The target was 2-amino-4-hydroxy-6-hydroxymethyldihydropteridine pyrophosphokinase from Pseudomonadota, an enzyme of folate synthesis.

Target sequence: MYPINYYIALGTNIGNYKNNFSRAVFELKKIGIIVKQANIYQSKPYGFLKQNYFYNSMVQVRSLILPMRFMKELQLIEKKLQKNKKIKNGPRKIDLDIIFCDQKIINKKNLCIPHPGVSKRDFVLLPLKDIAPFFRHPANKKTIKHQLSDLKEYYVIKKLSYCNFV

The starting binder was a helical minibinder of 78 residues: MSKEEIEKILQEVIKAYKENDKAKMRALFREAFSKLSKKESKEFIREFRKQLSKKVKTLKESVMAVKIFFILEEVLKE

Co-folded model of the target and the binder:
């Protein structure tokens, strides 16, 4: 039995982002230990509805829970923190995504690790660089710097001042 | 070191964890390693991990185990 390092992306586009991230971390501490916290990044709104800004960060969570179970626990946390469900497909109070599990590659119907979008999303790569600057993608072997240099689209508009939410 | 001796150490470490006494947890590991060669220390770690794994049945126990392993790793870096 060996602890797994999970790299968990946090995202929110409604309410107070500091409070939302702190509440998510409180729940994550029930399933593992928080090893590192990234900076918070603000991304431009997208879509035709003029939605709020997006706020993204990342935490490294060390846990004994295996990936399929860990994903289900993340889904329970998301559901718990989304108390008012009156607006279907509306803004999400918190999104929690597994980006990496150490160097594991998992391709199952309900779980893909590495997260398939990681190499295309500055709002994931920038927080990842804060906490694991030398991390290499286990499938394509690219550094974070290399993946950032390959980006065709940029969503992040601002790196926020340091905010401790762990 | 016997499996029974390792089990005794594990019980003392768990007790110290429940008392929130990290210094005692470190002291228990330091005392154990002070009596062991490098080879014996690797065997201790393997058996200690095995016994702790058998006690993990709930989410709270899994977090306890990760915290215990973290302190064990800290002592090993000394």
């Amino acid at each position: 039995m060996y602890p797994i390092n999970y790299y968990i992306a946090l995202g929110t586009n409604i309410g107070n982002y500091k409070n939302n991230f702190s509440r998510a971390v409180f729940e994550l501490k029930k399933i593992g230990i928080i090893v590192k916290q990234a900076n918070i990044y603000q991304s431009k709104p997208y879509g035709f509805l003029k939605q709020n800004y997006f706020y993204n960060s990342m935490v490294q969570v060390r846990s004994l829970i295996l990936p399929m179970r860990f994903m289900k626990e993340l889904q329970l946390i998301e559901k718990k923190l989304q108390k008012n469900k009156k607006i279907k497909n509306g803004p999400r109070k918190i999104d929690l995504d597994i980006i990496f599990c150490d160097q594991k590659i998992i391709n199952k119907k309900n779980l893909c690790i590495p997260h398939p979008g990681v190499s295309k999303r500055d709002f994931v790569l920038l927080p990842l660089k804060d906490i694991a600057p030398f991390f290499r993608h286990p499938a394509n072997k690219k550094t974070i710097k290399h993946q950032l240099s390959d980006l065709k689209e940029y969503y992040v508009i601002k790196k926020l001042s340091y905010c401790n939410f762990v | 070191m016997s499996k029974e001796e390792i089990e005794k150490i594990l019980q003392e470490v768990i007790k110290a964890y429940k008392e929130n006494d990290k210094a005692k947890m470190r002291a228990l590991f330091r005392e154990a390693f002070s009596k062991l060669s490098k080879k014996e220390s690797k065997e201790f770690i393997r058996e200690f991990r095995k016994q702790l794994s058998k006690k993990v049945k709930t989410l709270k126990e899994s977090v306890m185990a990760v915290k215990i392993f973290f302190i064990l790793e800290e002592v090993l870096k000394e």

The site on the target comprised the N-terminal Met1, Tyr2 and Pro3, the stretches from Lys29 to Ile33 and Arg62 to Ile65, and the helical residues Arg69 and Glu73. The binder faced it with helices 3 and 4 and the loop between them.

All structures and outcomes here were computed, and none was checked by experiment. Each mutant was made by editing the reference, the best binder up to that point, and was compared with it.

## Mutant 1: Ala65Ile and Val66Ile

Both edits lay in helix 4, where Ala65 grazed target Leu64 and Val66 rested against target Ile33, Arg62, Ser63 and Leu64. Upon these edits, the complex was predicted to form far less readily. No reliable pose emerged. The added bulk may have crowded a close fit, though neither edit could be blamed alone.

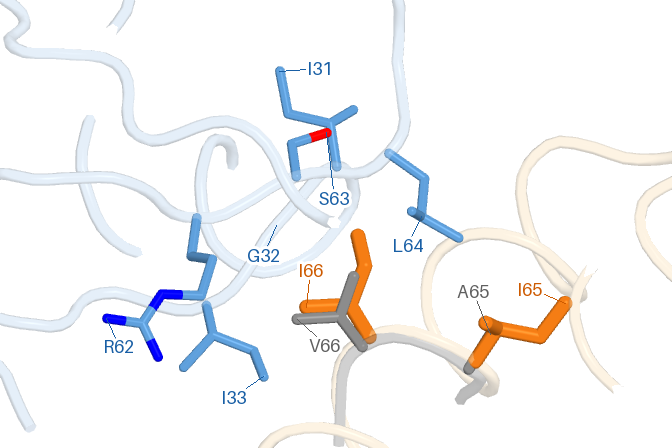
Val66Ile and Ala65Ile near target Ile33, Arg62 and Leu64, with old side chains gray, new ones orange and target residues blue. These views use one predicted model apiece and draw its polar contacts as dashes; only those that persist from model to model count as bonds in the text.

## Mutant 2: Arg49Ala and Val56Arg

Arg49 in helix 3 lay against target Tyr2, and Val56 in the loop against target Met1. The computed outcome was strongly negative for binding. The binder could not be placed with confidence, perhaps because the edits together disturbed its hold on the target's N-terminus.

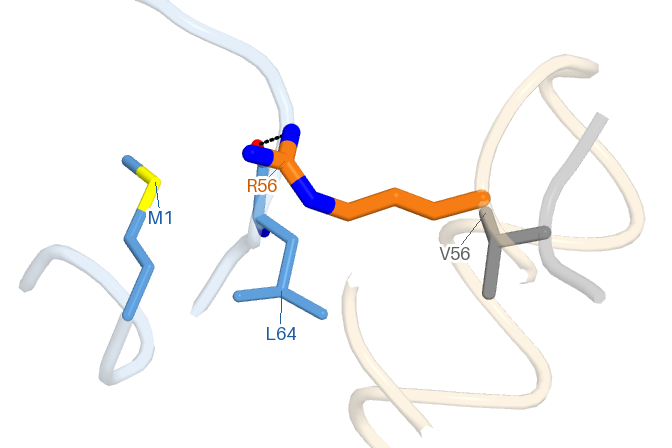
Val56Arg beside target Met1 and Leu64.

## Mutant 3: Leu59Lys and Val66Ala

Leu59 in helix 4 touched target Ile65, while Val66 sat between target Ile33 and Leu64. The pair greatly weakened predicted binding. With no dependable pose, the cause stayed uncertain; this reference may not have tolerated changing both nonpolar contacts at once.

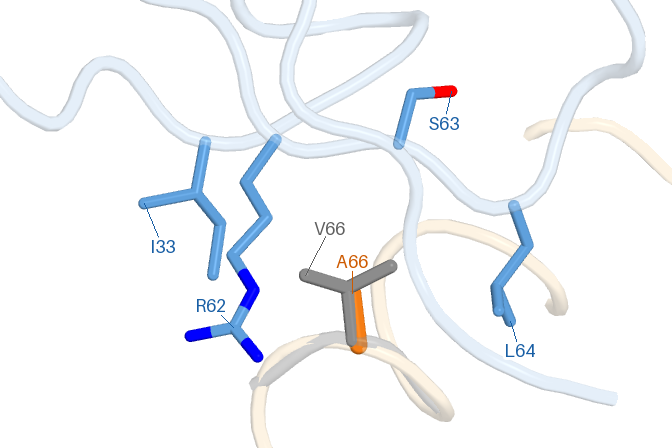
Val66Ala, overlaid on the reference pose, near target Ile33, Arg62, Ser63 and Leu64.

## Mutant 4: Val66Asn

This edit replaced only the valine that met target Ile33 and Arg62 to Leu64. The modelled complex formed much less readily and had no convincing pose. Asparagine is close to valine in size, so the likely problem was a polar amide enclosed without good hydrogen-bond partners.

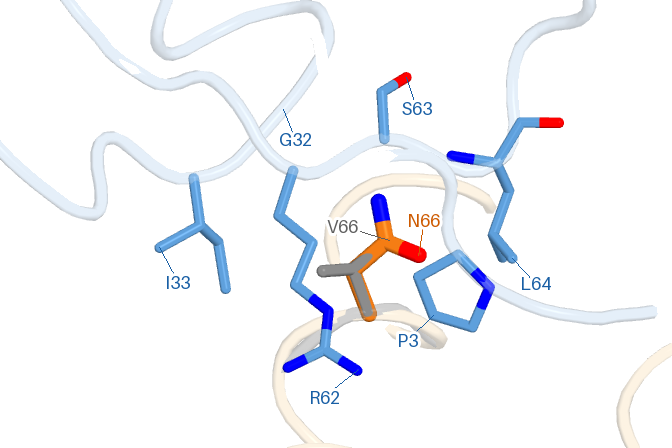
Val66Asn, overlaid on the reference pose, near target Pro3, Ile33, Ser63 and Leu64.

## Mutant 5: Glu12Arg

Glu12 in helix 1 had no persistent contact with the target. Against the reference, the computed outcome was essentially flat, and the edit was not kept. Arg12 found no partner either, so the charge reversal was probably too remote to matter.

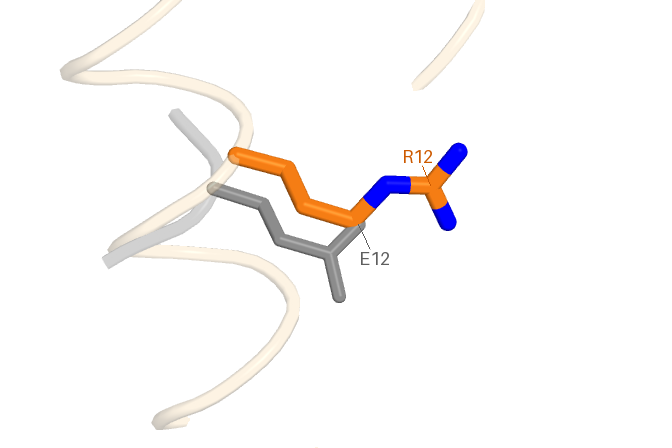
Glu12Arg, with no target residue close enough to draw.

## Mutant 6: Leu59Asp and Val63His

In helix 4, Leu59 contacted target Ile65 and Val63 contacted target Ile31. The edits sharply weakened predicted binding. No pose could be trusted. Plausibly, an acid near target Glu73 and a polar ring against target Ile31 were both poor matches.

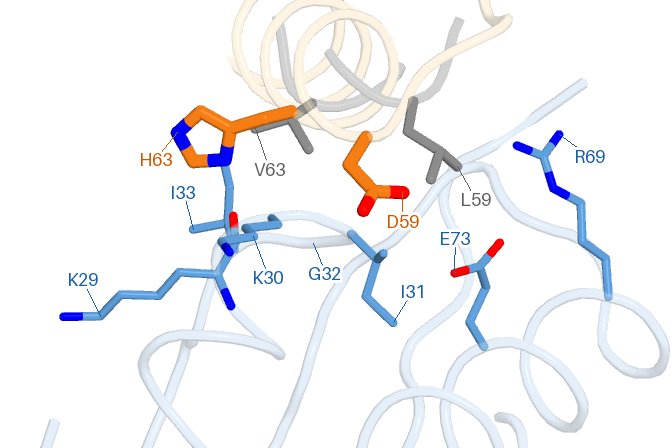
Val63His and Leu59Asp near target Lys30, Ile31, Arg69 and Glu73.

## Mutant 7: Phe70Thr

Phe70 in helix 4 only brushed target Arg62. Upon this edit, the complex was predicted to form more readily, and the mutant became the reference. Thr70 made a hydrogen bond to that arginine. A small hydroxyl-bearing side chain apparently suited the guanidinium group better than a large, poorly engaged ring.

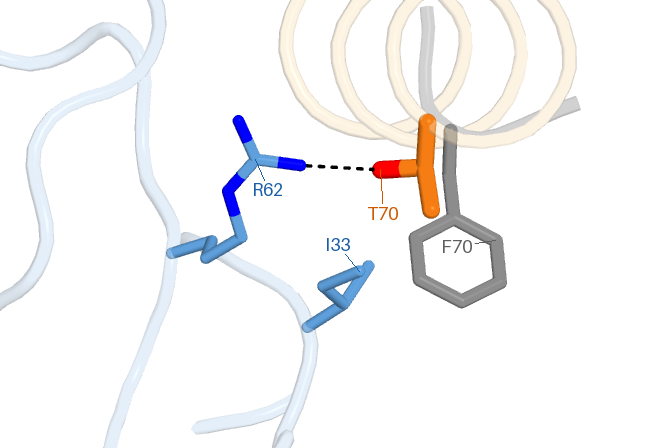
Phe70Thr beside target Ile33 and Arg62.

## Mutant 8: Arg49Glu and Ser53Met

In helix 3, Arg49 rested on target Tyr2 and Ser53 on target Met1. The computed outcome was about flat for binding, so the reference stood. Glu49 kept only a glancing contact with target Tyr2, while Met53 reached target Leu64. A loss and a gain may have cancelled, or both may have mattered little.

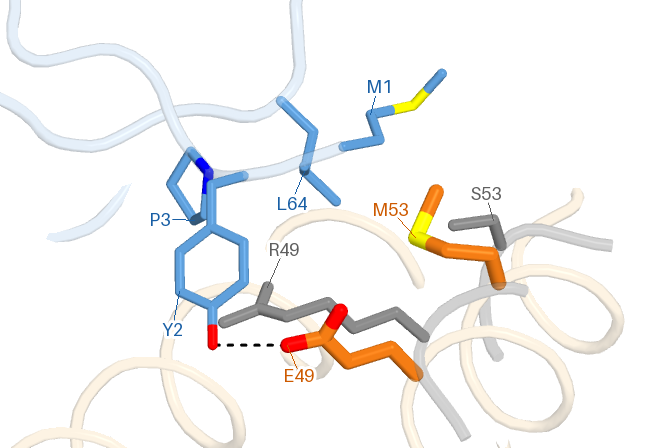
Arg49Glu and Ser53Met near target Met1, Tyr2, Pro3 and Leu64.

## Mutant 9: Phe69Gly and Glu73Gln

In helix 4, Phe69 covered target Pro3 and Leu64, and binder Glu73 formed a salt bridge with target Arg62. These edits severely weakened predicted binding. No credible pose remained. Losing the ring, losing the charge or loosening the helix with glycine could each have contributed.

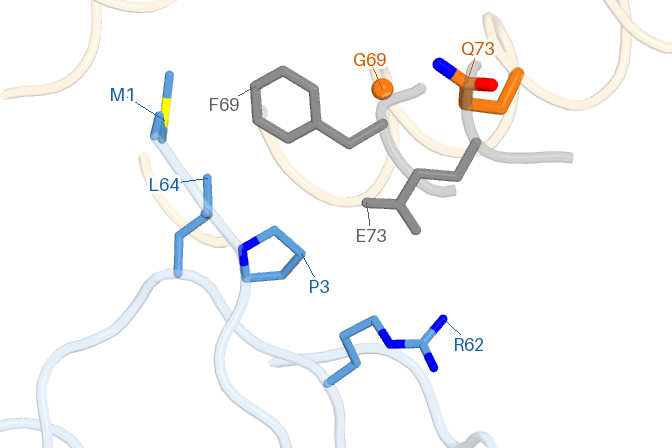
Phe69Gly and Glu73Gln near target Pro3, Arg62 and Leu64.

## Mutant 10: Arg49Glu and Leu59Glu

Arg49 leaned on target Tyr2, and Leu59 on target Ile65. With both edits, the modelled complex formed far less readily. Glu49 still met target Tyr2 and hydrogen-bonded to the backbone of target Met1, and binder Glu73 gained packing and a hydrogen bond with target Tyr2. Glu59, however, sat close to target Glu73. Since mutant 8 had tolerated Glu49, this repulsion was the likelier cause.

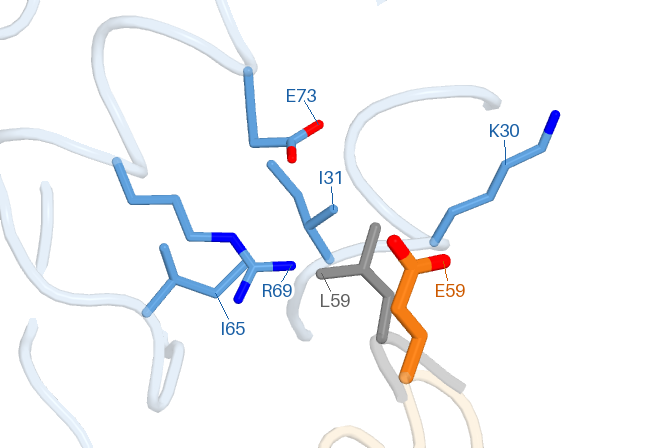
Leu59Glu near target Ile65, Arg69 and Glu73.

## Mutant 11: Ser62Thr

Ser62 in helix 4 lay against target Leu64. The computed outcome was strongly negative for binding. Thr62 kept that contact and Leu59 gained one with target Ile31, so the contacts did not explain the loss. Possibly the position had no room for a branched side chain.

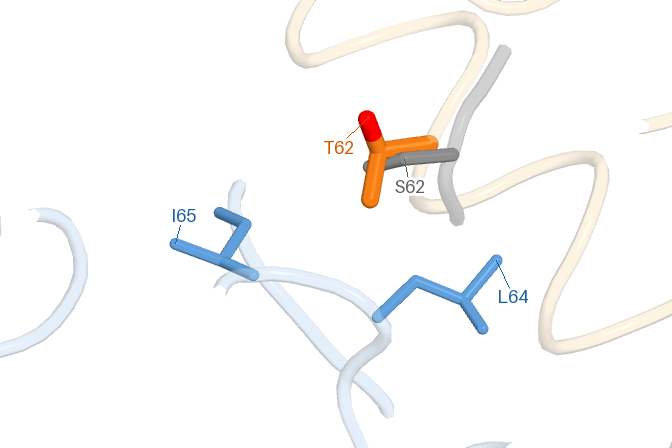
Ser62Thr beside target Leu64 and Ile65.

## Mutant 12: Leu59Trp and Thr70Trp

Leu59 touched target Ile65, and Thr70 held the hydrogen bond to target Arg62. The two tryptophans greatly weakened predicted binding. The binder's placement became uncertain. The threonine hydroxyl was gone, and the large rings may have kept helix 4 from settling.

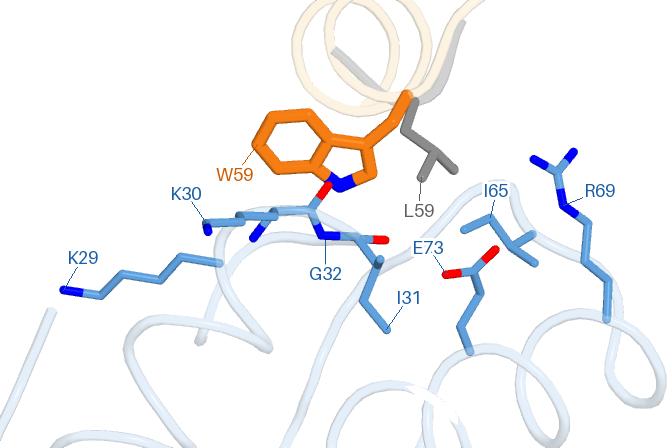
Leu59Trp, overlaid on the reference pose, near target Ile31, Ile65, Arg69 and Glu73.

## Mutant 13: Val66Ala

In this reference, Val66 nestled among target Pro3, Ile33, Arg62, Ser63 and Leu64. Upon the edit, the complex was predicted to form about as readily, and the reference was unchanged. Ala66 touched the same residues only lightly. The position evidently accepted a smaller nonpolar group more easily than the polar one of mutant 4.

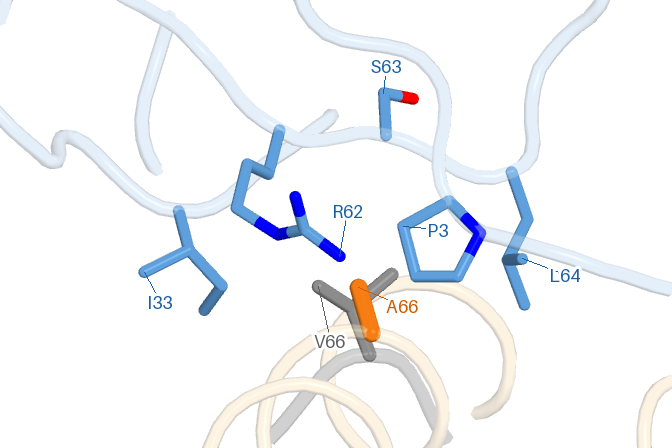
Val66Ala among target Pro3, Ile33, Arg62, Ser63 and Leu64.

## Mutant 14: Ser62Phe and Val66Met

Ser62 and Val66 both contacted target Leu64, with Val66 also meeting target Pro3 and Ile33. The computed outcome was heavily negative for binding. No well-defined pose was found. Both edits added bulk where helix 4 ran close to the target, so crowding was a reasonable inference.

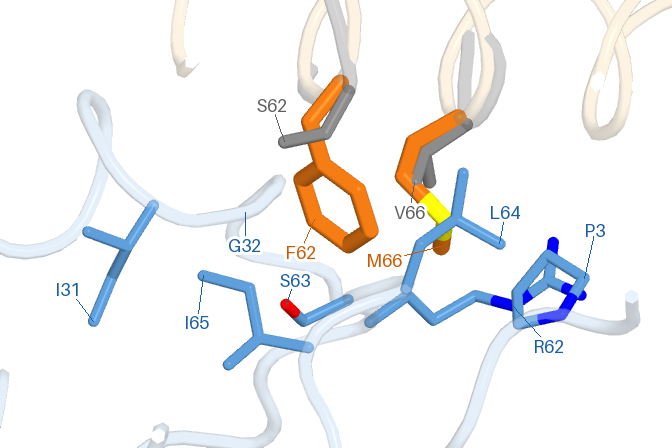
Val66Met and Ser62Phe, overlaid on the reference pose, near target Pro3, Ser63, Leu64 and Ile65.

## Mutant 15: Leu59Lys and Lys67Leu

In helix 4, Leu59 rested on target Ile65 and Lys67 on target Ile33. The edits improved predicted binding, and both joined Thr70 in the new reference. Lys59 formed a salt bridge with target Glu73, despite lying near the like charge of target Arg69. Leu67 kept the contact with target Ile33. Elsewhere, Arg49 gained a hydrogen bond to the backbone of target Met1, and Val56 regained contact with that residue.

Charge pairing and a better nonpolar match may both have helped, but neither edit was tested alone. Lys59 had also appeared in mutant 3, so its value probably depended on the surrounding residues.

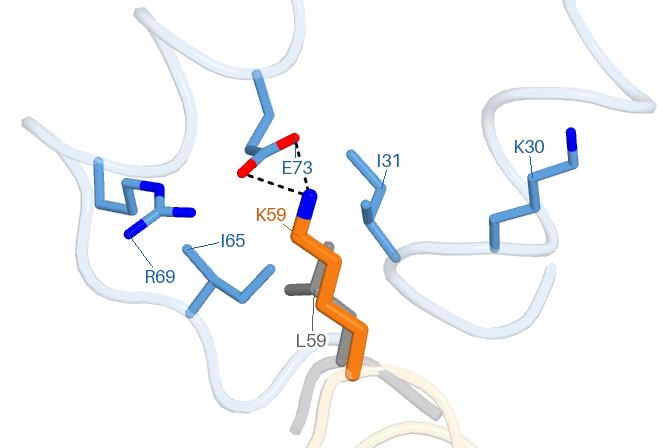
Leu59Lys near target Ile65, Arg69 and Glu73.

## Mutant 16: Phe69Met and Glu73Lys

Phe69 lay over target Pro3 and Leu64, and binder Glu73 paired with target Arg62. With these edits, the modelled complex formed less readily. Met69 merely grazed target Met1, and Lys73 had no stable partner. Binder Leu52 and Ala65 picked up target Met1, while Arg49 and Val56 lost their hold on the target's N-terminus. The broken salt bridge was a plausible cause, though poorer packing could have shared the blame.

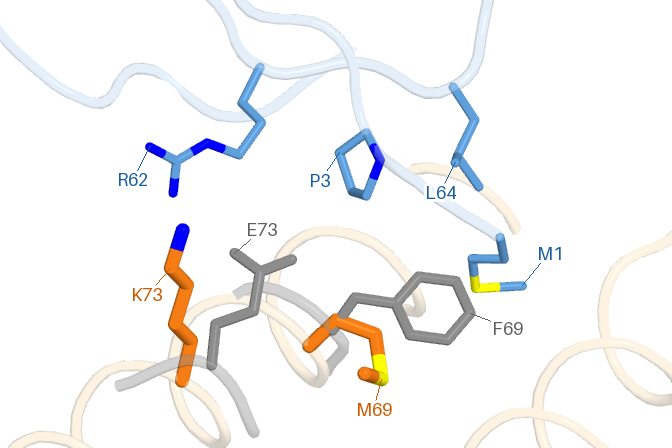
Phe69Met and Glu73Lys near target Met1, Pro3, Arg62 and Leu64.

## Mutant 17: Val56Ile and Val63Asp

Val56 in the loop touched target Met1, and Val63 lay against target Ile31 and Gly32. The computed outcome was sharply negative for binding. There was no reliable pose to inspect. Burying a carboxylate against a nonpolar surface seemed the likelier fault, although the milder Val56Ile was not tested separately.

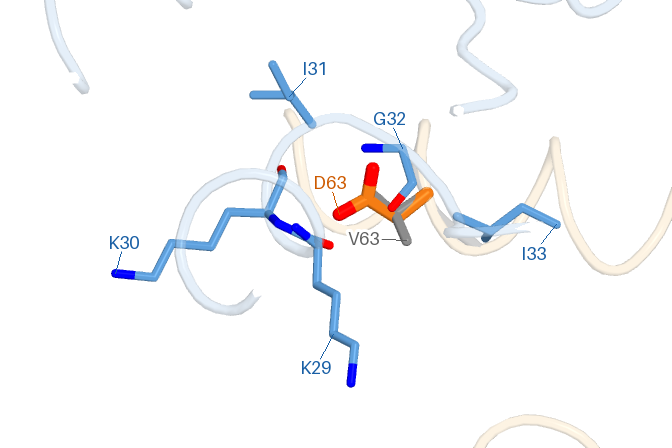
Val63Asp, overlaid on the reference pose, near target Lys30, Ile31 and Gly32.

## Mutant 18: Val66Ala and Phe69Leu

Both old residues touched target Pro3 and Leu64, and Val66 also met target Ile33, Arg62 and Ser63. The edits improved predicted binding, and the mutant became the reference. Ala66 kept light contact with valine's partners, while Leu69 packed against target Met1 and Pro3. Ala66 alone had been neutral in an earlier reference, which suggested that leucine's fit, or the two smaller side chains together, supplied the gain.

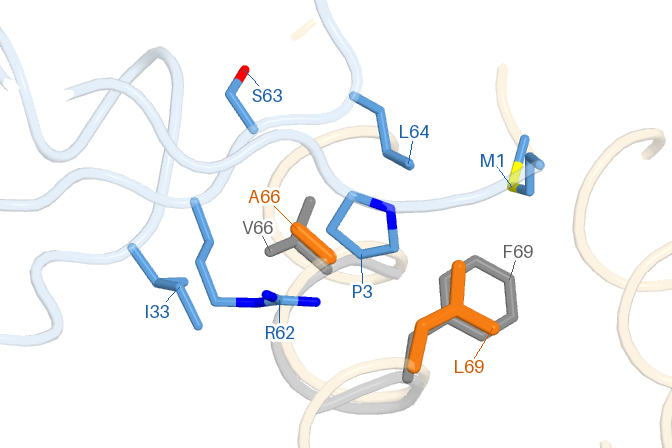
Val66Ala and Phe69Leu near target Met1, Pro3, Ile33 and Leu64.

## The resulting design and its target

Mutant 18 was the best design overall, with a confidently modelled interface and far better predicted binding than the starting binder. It carried Leu59Lys, Val66Ala, Lys67Leu, Phe69Leu and Phe70Thr, all in helix 4.

Final sequence: MSKEEIEKILQEVIKAYKENDKAKMRALFREAFSKLSKKESKEFIREFRKQLSKKVKTKKESVMAALILTILEEVLKE

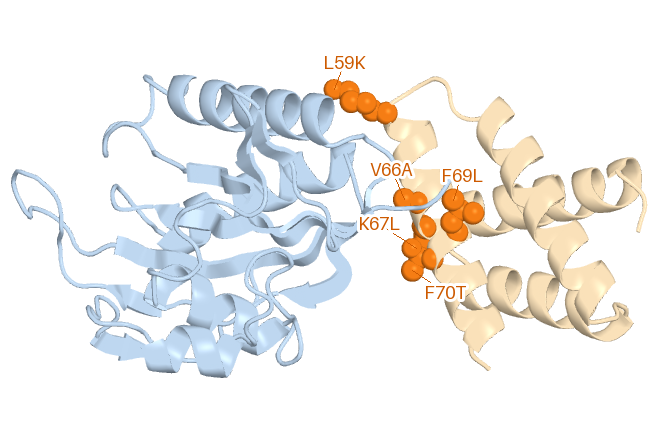
The whole final complex, with the target pale blue, the binder pale orange and side chains that differ from the start as orange spheres.

The predictions favored a compact nonpolar face on helix 4: binder Val63 against target Ile31 and Gly32, Leu67 against target Ile33, and Leu69 against target Met1 and Pro3. Small side chains suited the closest approach, with serine at binder position 62 and alanine or valine at 66. Binder Arg49, Ser53 and Val56 held the target's N-terminus, although 49 and 53 tolerated a joint change.

Around that face, the predictions favored complementary polar groups. Target Arg62 took a hydrogen bond from binder Thr70 and a salt bridge with binder Glu73, while target Glu73 paired with binder Lys59. They disfavored designs with an acid at binder position 59, a polar residue at 63 or 66, added bulk at 62 or 66, a large ring at 70, or no negative charge at 73. Several of these preferences rested on paired edits, so they were less certain than those drawn from single edits.